Interviewer: The target is a MIP18 family-like domain-containing protein from Devosiaceae.

Target sequence: MTGQQRNAVAEAIRVALRAVIDPELGHNIIDLGMVYAIEVGPDGAAEVVMTTTARFCPASGFLQQAVEERVLGLDGVRAVRVTLSYDPPWTPERMAPEIAARF

Starting minibinder: PLESFLDEVLESEELPEEVKERGRKLGSEDIEELYEKYQRFQEEYPDEKARYQVLTRLTIVVYR

Predicted complex (target, then binder):
Amino acid sequence: MTGQQRNAVAEAIRVALRAVIDPELGHNIIDLGMVYAIEVGPDGAAEVVMTTTARFCPASGFLQQAVEERVLGLDGVRAVRVTLSYDPPWTPERMAPEIAARF
Amino acid sequence: PLESFLDEVLESEELPEEVKERGRKLGSEDIEELYEKYQRFQEEYPDEKARYQVLTRLTIVVYR
């Protein structure tokens, strides 16, 4: 897979992740700024680094599984790894402006 | 009670140290507002969800 193809798959992943809703906060994880990184390797292995707005989110297991299932279903993705990270910690500036106003 | 709520939240492992440090500097008006929201969440949601909601709002407030 070329670098251009990997970038296209990563963008498709980001678009698809807008369908993943944080059940605690009621907004999608992209707009909440919970997705830190999306990388796609030459072999189609994807890595998604994500966070939650505080540690020990009750929905963290659900969210990781939902991300995994959604990403693995995309063309060009052979495997997926979802990593939960709190370094750096989440901050509100990561939210889409229209979502931030609702808090 | 309000003081117990604040002590529990500001010593929590759920929050980054910077959020806790900023939270200790909040004015009484902001603290009272957060506590009222927490009490409302506890009436509508399971305890884990109510707690997570108020922690998220505390984080938002301290970065304003």

Designer: All structures and binding outcomes here are predictions, with no experimental measurements behind them.

Interviewer: What does Ile60Gly, in the binder's helix 4, do?

Designer: Predicted binding is sharply reduced. Isoleucine nestles against the target's Trp90, Pro92, Met95 and Phe103; with glycine, the binder cannot be placed reliably. Glycine probably leaves that hydrophobic patch uncovered and may loosen the helix.

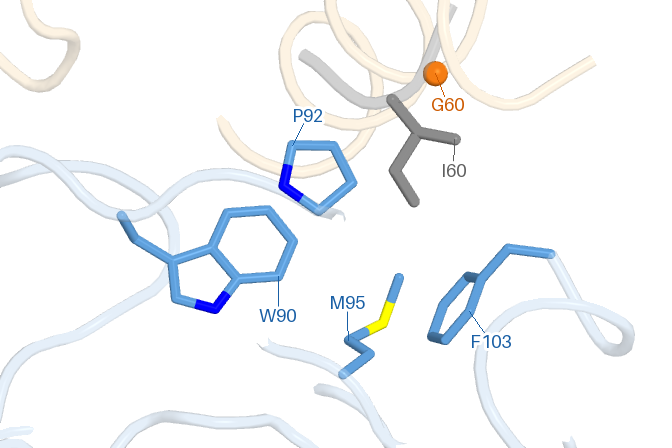
Ile60Gly is overlaid on the earlier pose, with the old residue gray, the new orange, and target Trp90, Pro92, Met95 and Phe103 blue. The close-ups each come from a single predicted structure, whose polar contacts are dashed; the text goes by what most predictions agree on, which may be fewer bonds.

Interviewer: And Thr59Trp, next door?

Designer: The calculation strongly disfavors it. Threonine rests against target Trp90, whereas the tryptophan design finds no dependable binding position. The large ring may not fit.

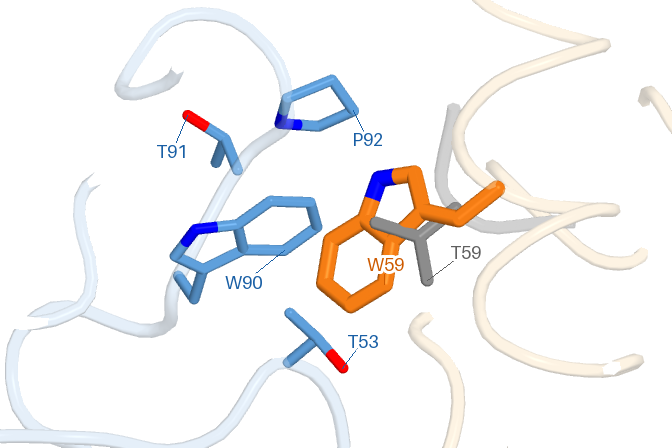
Thr59Trp is shown with target Thr53, Trp90, Thr91 and Pro92.

Interviewer: What about Glu13Lys, in a binder loop?

Designer: Predicted binding is essentially unchanged. Glutamate only grazes target Arg55 and Phe56, while lysine leans on Phe56. Charge seems unimportant here, and the starting design remains the incumbent.

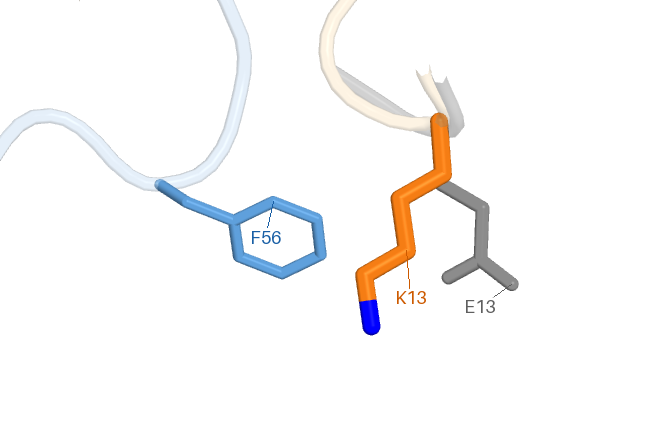
Glu13Lys appears beside target Phe56.

Interviewer: How does Tyr52Arg fare, in helix 4?

Designer: The modelled interface deteriorates badly. Tyrosine lies against target Glu24, Ala54, Cys57 and Pro58, hydrogen-bonding to Thr53's side chain and backbone. Arginine gains contacts, including a salt bridge to target Asp22, but gives up Ala54, Pro58 and the backbone bond. Pairing charges apparently cannot replace the ring's fit.

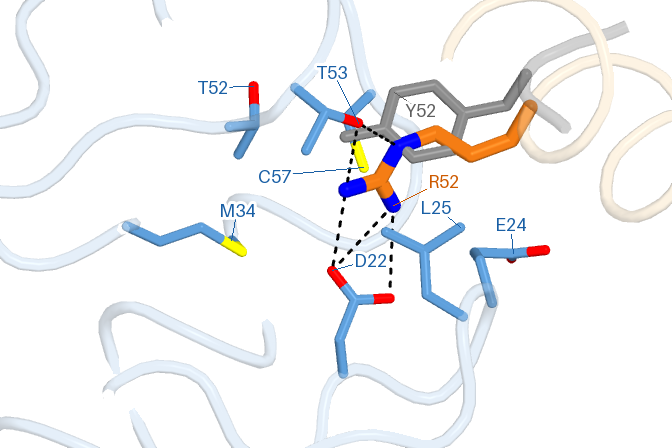
Tyr52Arg is drawn among target residues including Asp22, Glu24, Thr53 and Cys57.

Interviewer: And the loop swap Glu14Asp?

Designer: Predicted binding is improved, making this the incumbent. Aspartate keeps contact with target Phe56 but drops the backbone hydrogen bond to Arg55. Meanwhile, binder Lys49 trades a hydrogen bond to target Pro23's backbone for a salt bridge with Glu24, so the benefit may be indirect.

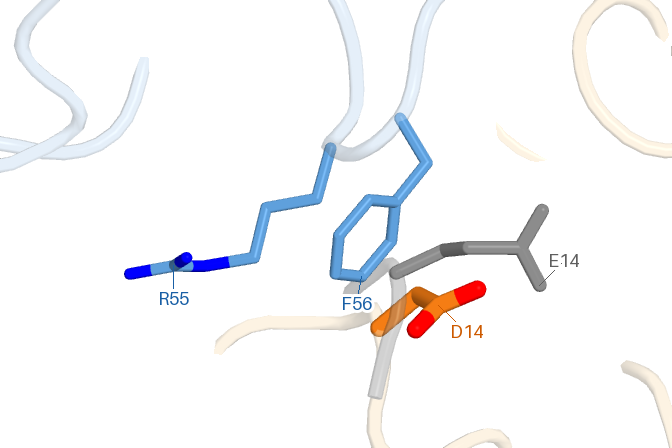
Glu14Asp appears with target Arg55 and Phe56.

Interviewer: What happens with Tyr63Phe, late in helix 4?

Designer: That design is much less likely to bind, by the model. Both rings sit against target Thr91 and Pro92, so the contacts don't explain why removing the hydroxyl matters.

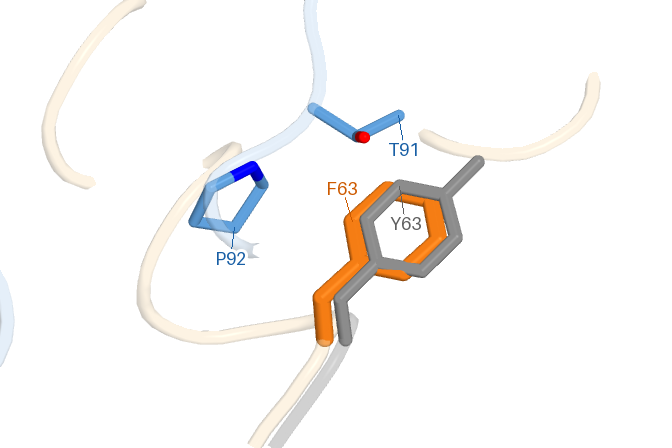
Tyr63Phe is shown beside target Thr91 and Pro92.

Interviewer: And Val54Phe, in the same helix?

Designer: The calculation favors it, and it joins Asp14 in the incumbent. Neither side chain consistently touches the target. However, binder Asp14 gains packing and a salt bridge with target Arg55, and binder Arg51 meets target Phe56. The binder's Lys49 loses its salt bridge, and its Arg64 loses a hydrogen bond to target Phe103. Phenylalanine may adjust the binder's internal packing.

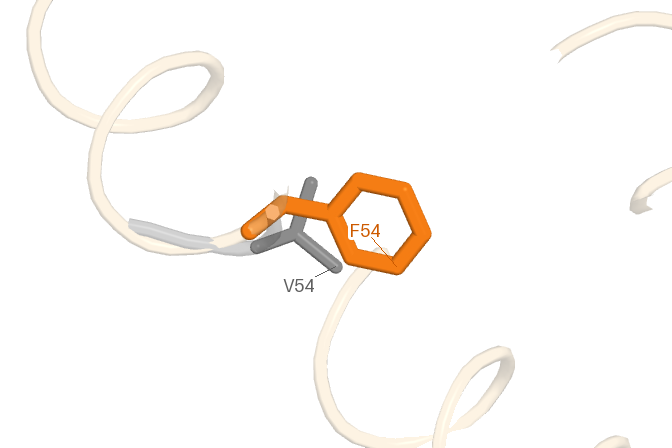
Val54Phe is shown with no target residue near enough to draw.

Interviewer: What does Thr59Ile do?

Designer: Predicted binding stays about level, so threonine remains. Isoleucine keeps target Trp90 and adds Ala54, but binder Tyr52 loses packing with target Thr53 and a hydrogen bond it now makes to Asp22. These changes may cancel.

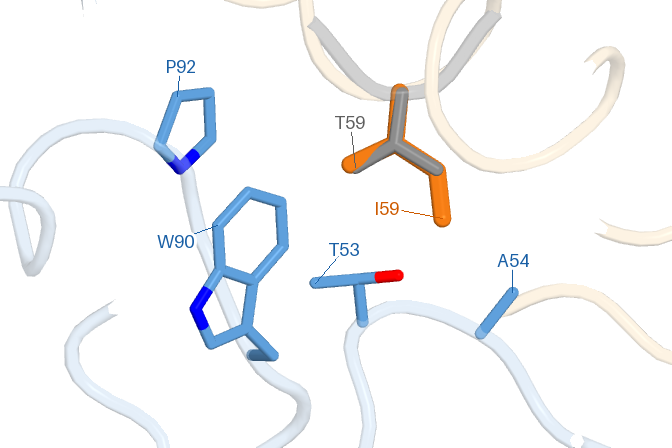
Thr59Ile appears with target Thr53, Ala54, Trp90 and Pro92.

Interviewer: And Phe5Met, in helix 1?

Designer: The modelled interface deteriorates markedly. Neither residue has a lasting target contact, yet binder Asp14 and Arg51 let go of target Arg55 and Phe56, respectively, while binder Leu55 picks up target Ala54. The ring probably supports the fold that positions them.

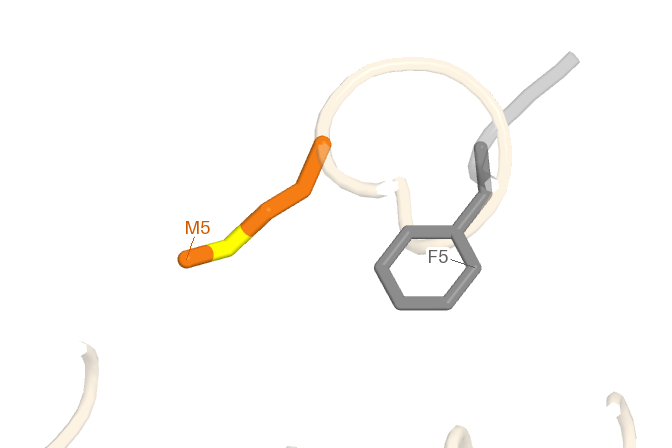
Phe5Met is shown with the old binder overlaid on the new pose and no target residue within drawing range.

Interviewer: What about Pro16Asp, in the loop?

Designer: Predicted binding is reduced. Either residue touches target Pro89, so contacts offer no explanation. Proline's rigidity may help shape the loop.

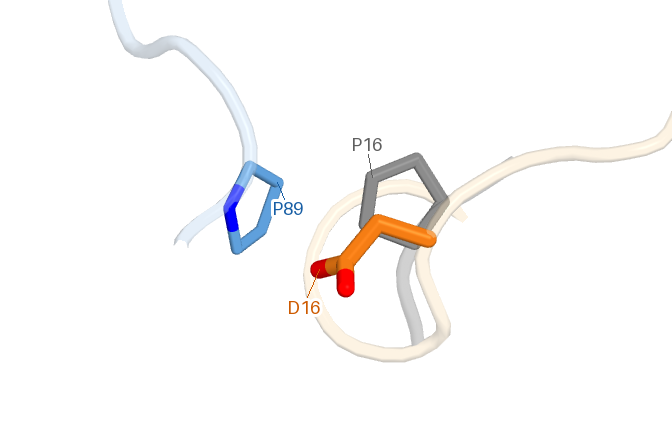
Pro16Asp appears beside target Pro89.

Interviewer: How does Gln53Arg fare, in helix 4?

Designer: The modelled interface improves, and this design becomes the incumbent. Arginine preserves glutamine's hydrogen bond to target Glu24's backbone, adding packing and a salt bridge with that residue. Binder Lys49 also regains its bridge to Glu24, though binder Tyr52 loses packing against target Thr53. A long, positive side chain seems well matched to this acidic loop.

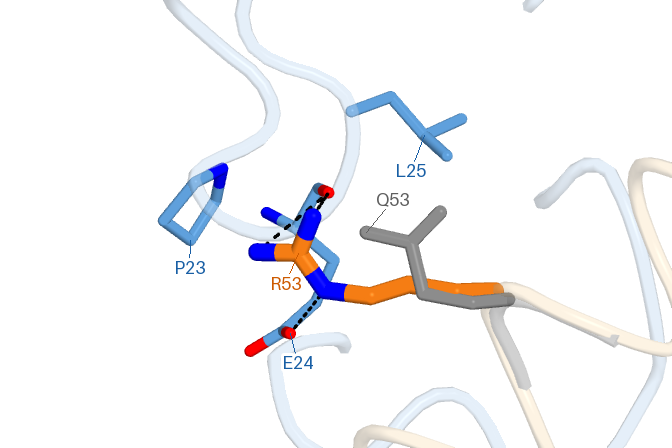
Gln53Arg is drawn with target Pro23, Glu24 and Leu25.

Interviewer: And Pro16Ala?

Designer: It is heavily disfavored by the calculation. Alanine still touches target Pro89, but binder Asp14 separates from target Arg55, and binder Tyr52 from target Leu25. A new contact between binder Thr59 and target Pro92 apparently cannot offset what may be a looser loop.

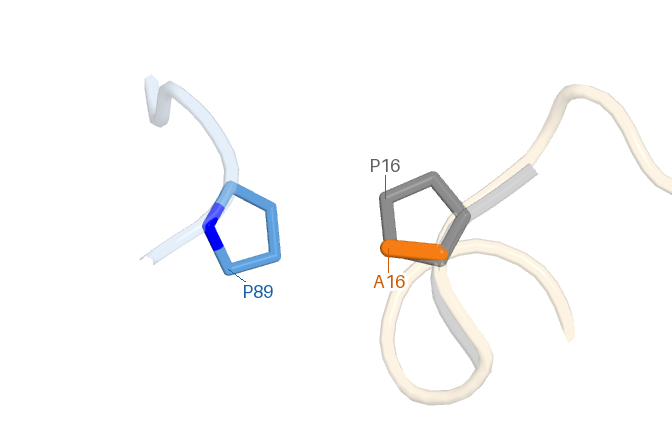
Pro16Ala is shown next to target Pro89.

Interviewer: What does Asp14Gly do?

Designer: Predicted binding is about the same, and the incumbent keeps aspartate. Glycine merely brushes target Arg55, giving up the salt bridge and the packing with Arg55 and Phe56. That suggests losing this bridge does not by itself explain other designs' setbacks.

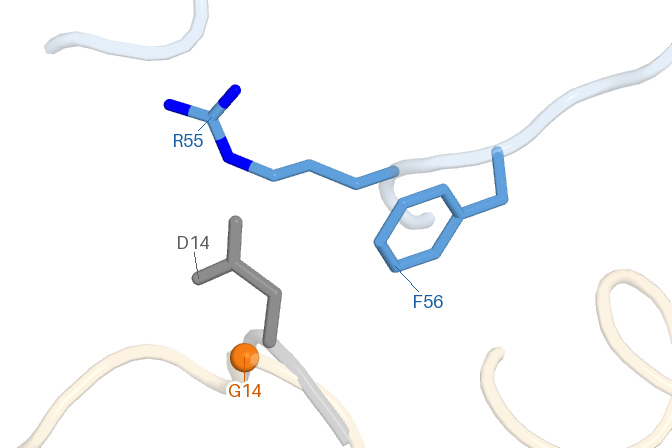
Asp14Gly appears with target Arg55 and Phe56.

Interviewer: And Ile60Met, back in helix 4?

Designer: By the model, it is less likely to bind. Methionine reaches the same target residues, Trp90, Pro92, Met95 and Phe103, but binder Tyr52 loses its hold on target Asp22 and Leu25. Branched, less flexible isoleucine may seat the helix better.

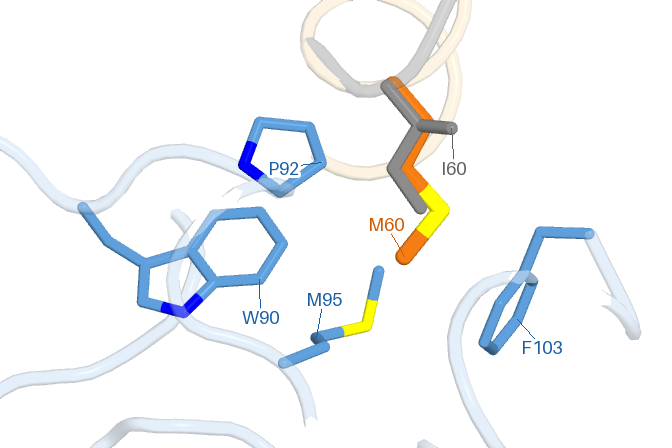
Ile60Met is drawn among target Trp90, Pro92, Met95 and Phe103.

Interviewer: What about Pro16Met?

Designer: Predicted binding falls steeply. Methionine touches target Arg55 and Tyr86 as well as Pro89, while binder Asp14 loses its grip on Arg55. Taken together, the swaps here suggest that proline's backbone constraint matters more than extra contact.

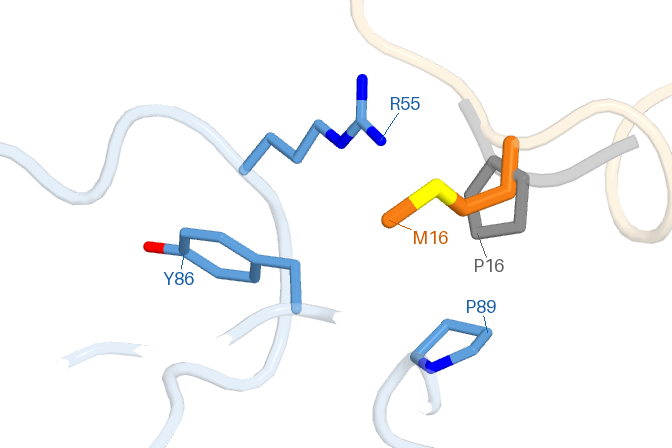
Pro16Met appears with target Arg55, Tyr86 and Pro89.

Interviewer: How does Thr56Ser fare, in the middle of helix 4?

Designer: The calculation strongly disfavors it. Serine retains the hydrogen bond to target Thr53 but not threonine's packing against Leu25 and Thr53. Despite gains elsewhere, binder Lys49 loses its salt bridge, and binder Tyr52 loses target Asp22 and Leu25. Threonine's methyl group probably keeps this region snug.

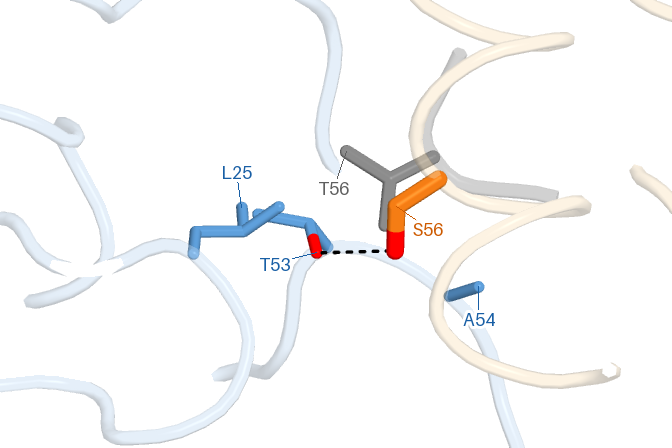
Thr56Ser is shown with target Leu25, Thr53 and Ala54.

Interviewer: And Tyr52Trp?

Designer: Predicted binding is greatly reduced. Tryptophan keeps much of the packing, but exchanges tyrosine's hydrogen bonds to target Asp22 and Thr53 for a bond to Ala54's backbone. Binder Asp14 and Arg57 also disengage from target Arg55 and Phe103, respectively. The site seems to suit tyrosine's size and hydroxyl together.

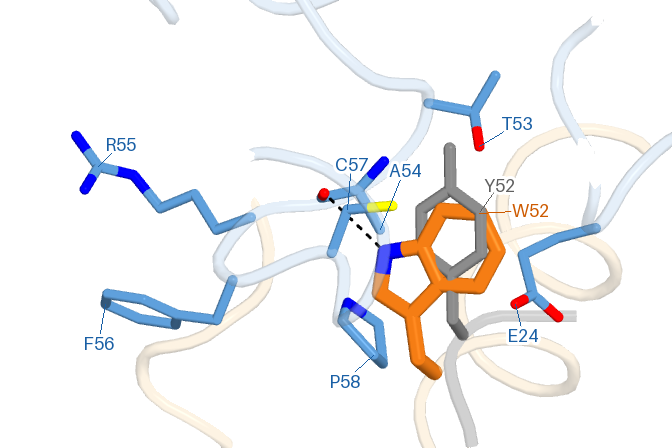
Tyr52Trp is drawn among target residues including Glu24, Thr53, Ala54, Cys57 and Pro58.

Interviewer: What happens with Arg53Tyr?

Designer: The modelled interface deteriorates severely. Tyrosine rests on target Phe103, abandoning arginine's interactions with Glu24. Binder Asp14 and Lys49 also trade their salt bridges for hydrogen bonds to the target's backbone. An uncharged ring seems a poor partner for the acidic loop, lacking even glutamine's hydrogen bond.

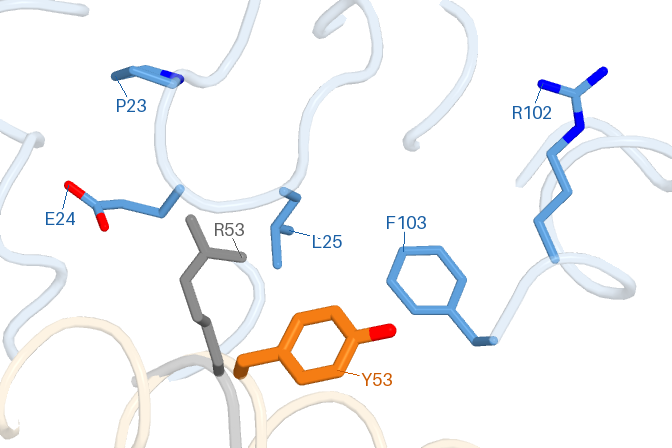
Arg53Tyr appears with target Pro23, Glu24, Leu25, Arg102 and Phe103.

Interviewer: Which design comes out best overall?

Designer: The incumbent carrying Glu14Asp, Val54Phe and Gln53Arg. Its predicted binding is greatly improved over the start, and its interface is modelled with confidence.

Final sequence: PLESFLDEVLESEDLPEEVKERGRKLGSEDIEELYEKYQRFQEEYPDEKARYRFLTRLTIVVYR

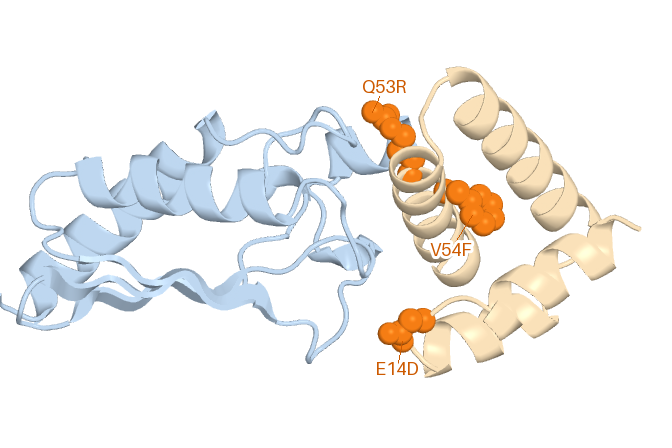
The final complex shows the target in pale blue and the binder in pale orange, with the Glu14Asp, Val54Phe and Gln53Arg side chains as orange spheres.

Interviewer: So what does this target want from a binder?

Designer: The predictions favor an interface carried by helix 4. Binder position 52 suits tyrosine, which combines broad packing with hydrogen bonds to target Asp22 and Thr53. Position 53 suits arginine, joining binder Lys49 against target Glu24. Position 56 calls for threonine's hydroxyl and methyl, 60 for a branched hydrophobe against the target's Trp90 patch, and 63 for tyrosine over phenylalanine.

They also favor binder Phe5, Pro16 and Phe54, probably as structural support. Aspartate is preferred to glutamate at 14, though glycine does about as well as aspartate; 13 tolerates charge reversal, and 59 accepts isoleucine. The calculations argue against tryptophan at 52 or 59, tyrosine at 53, trimming 56 or 60, and replacing the loop proline, even where a swap adds contacts.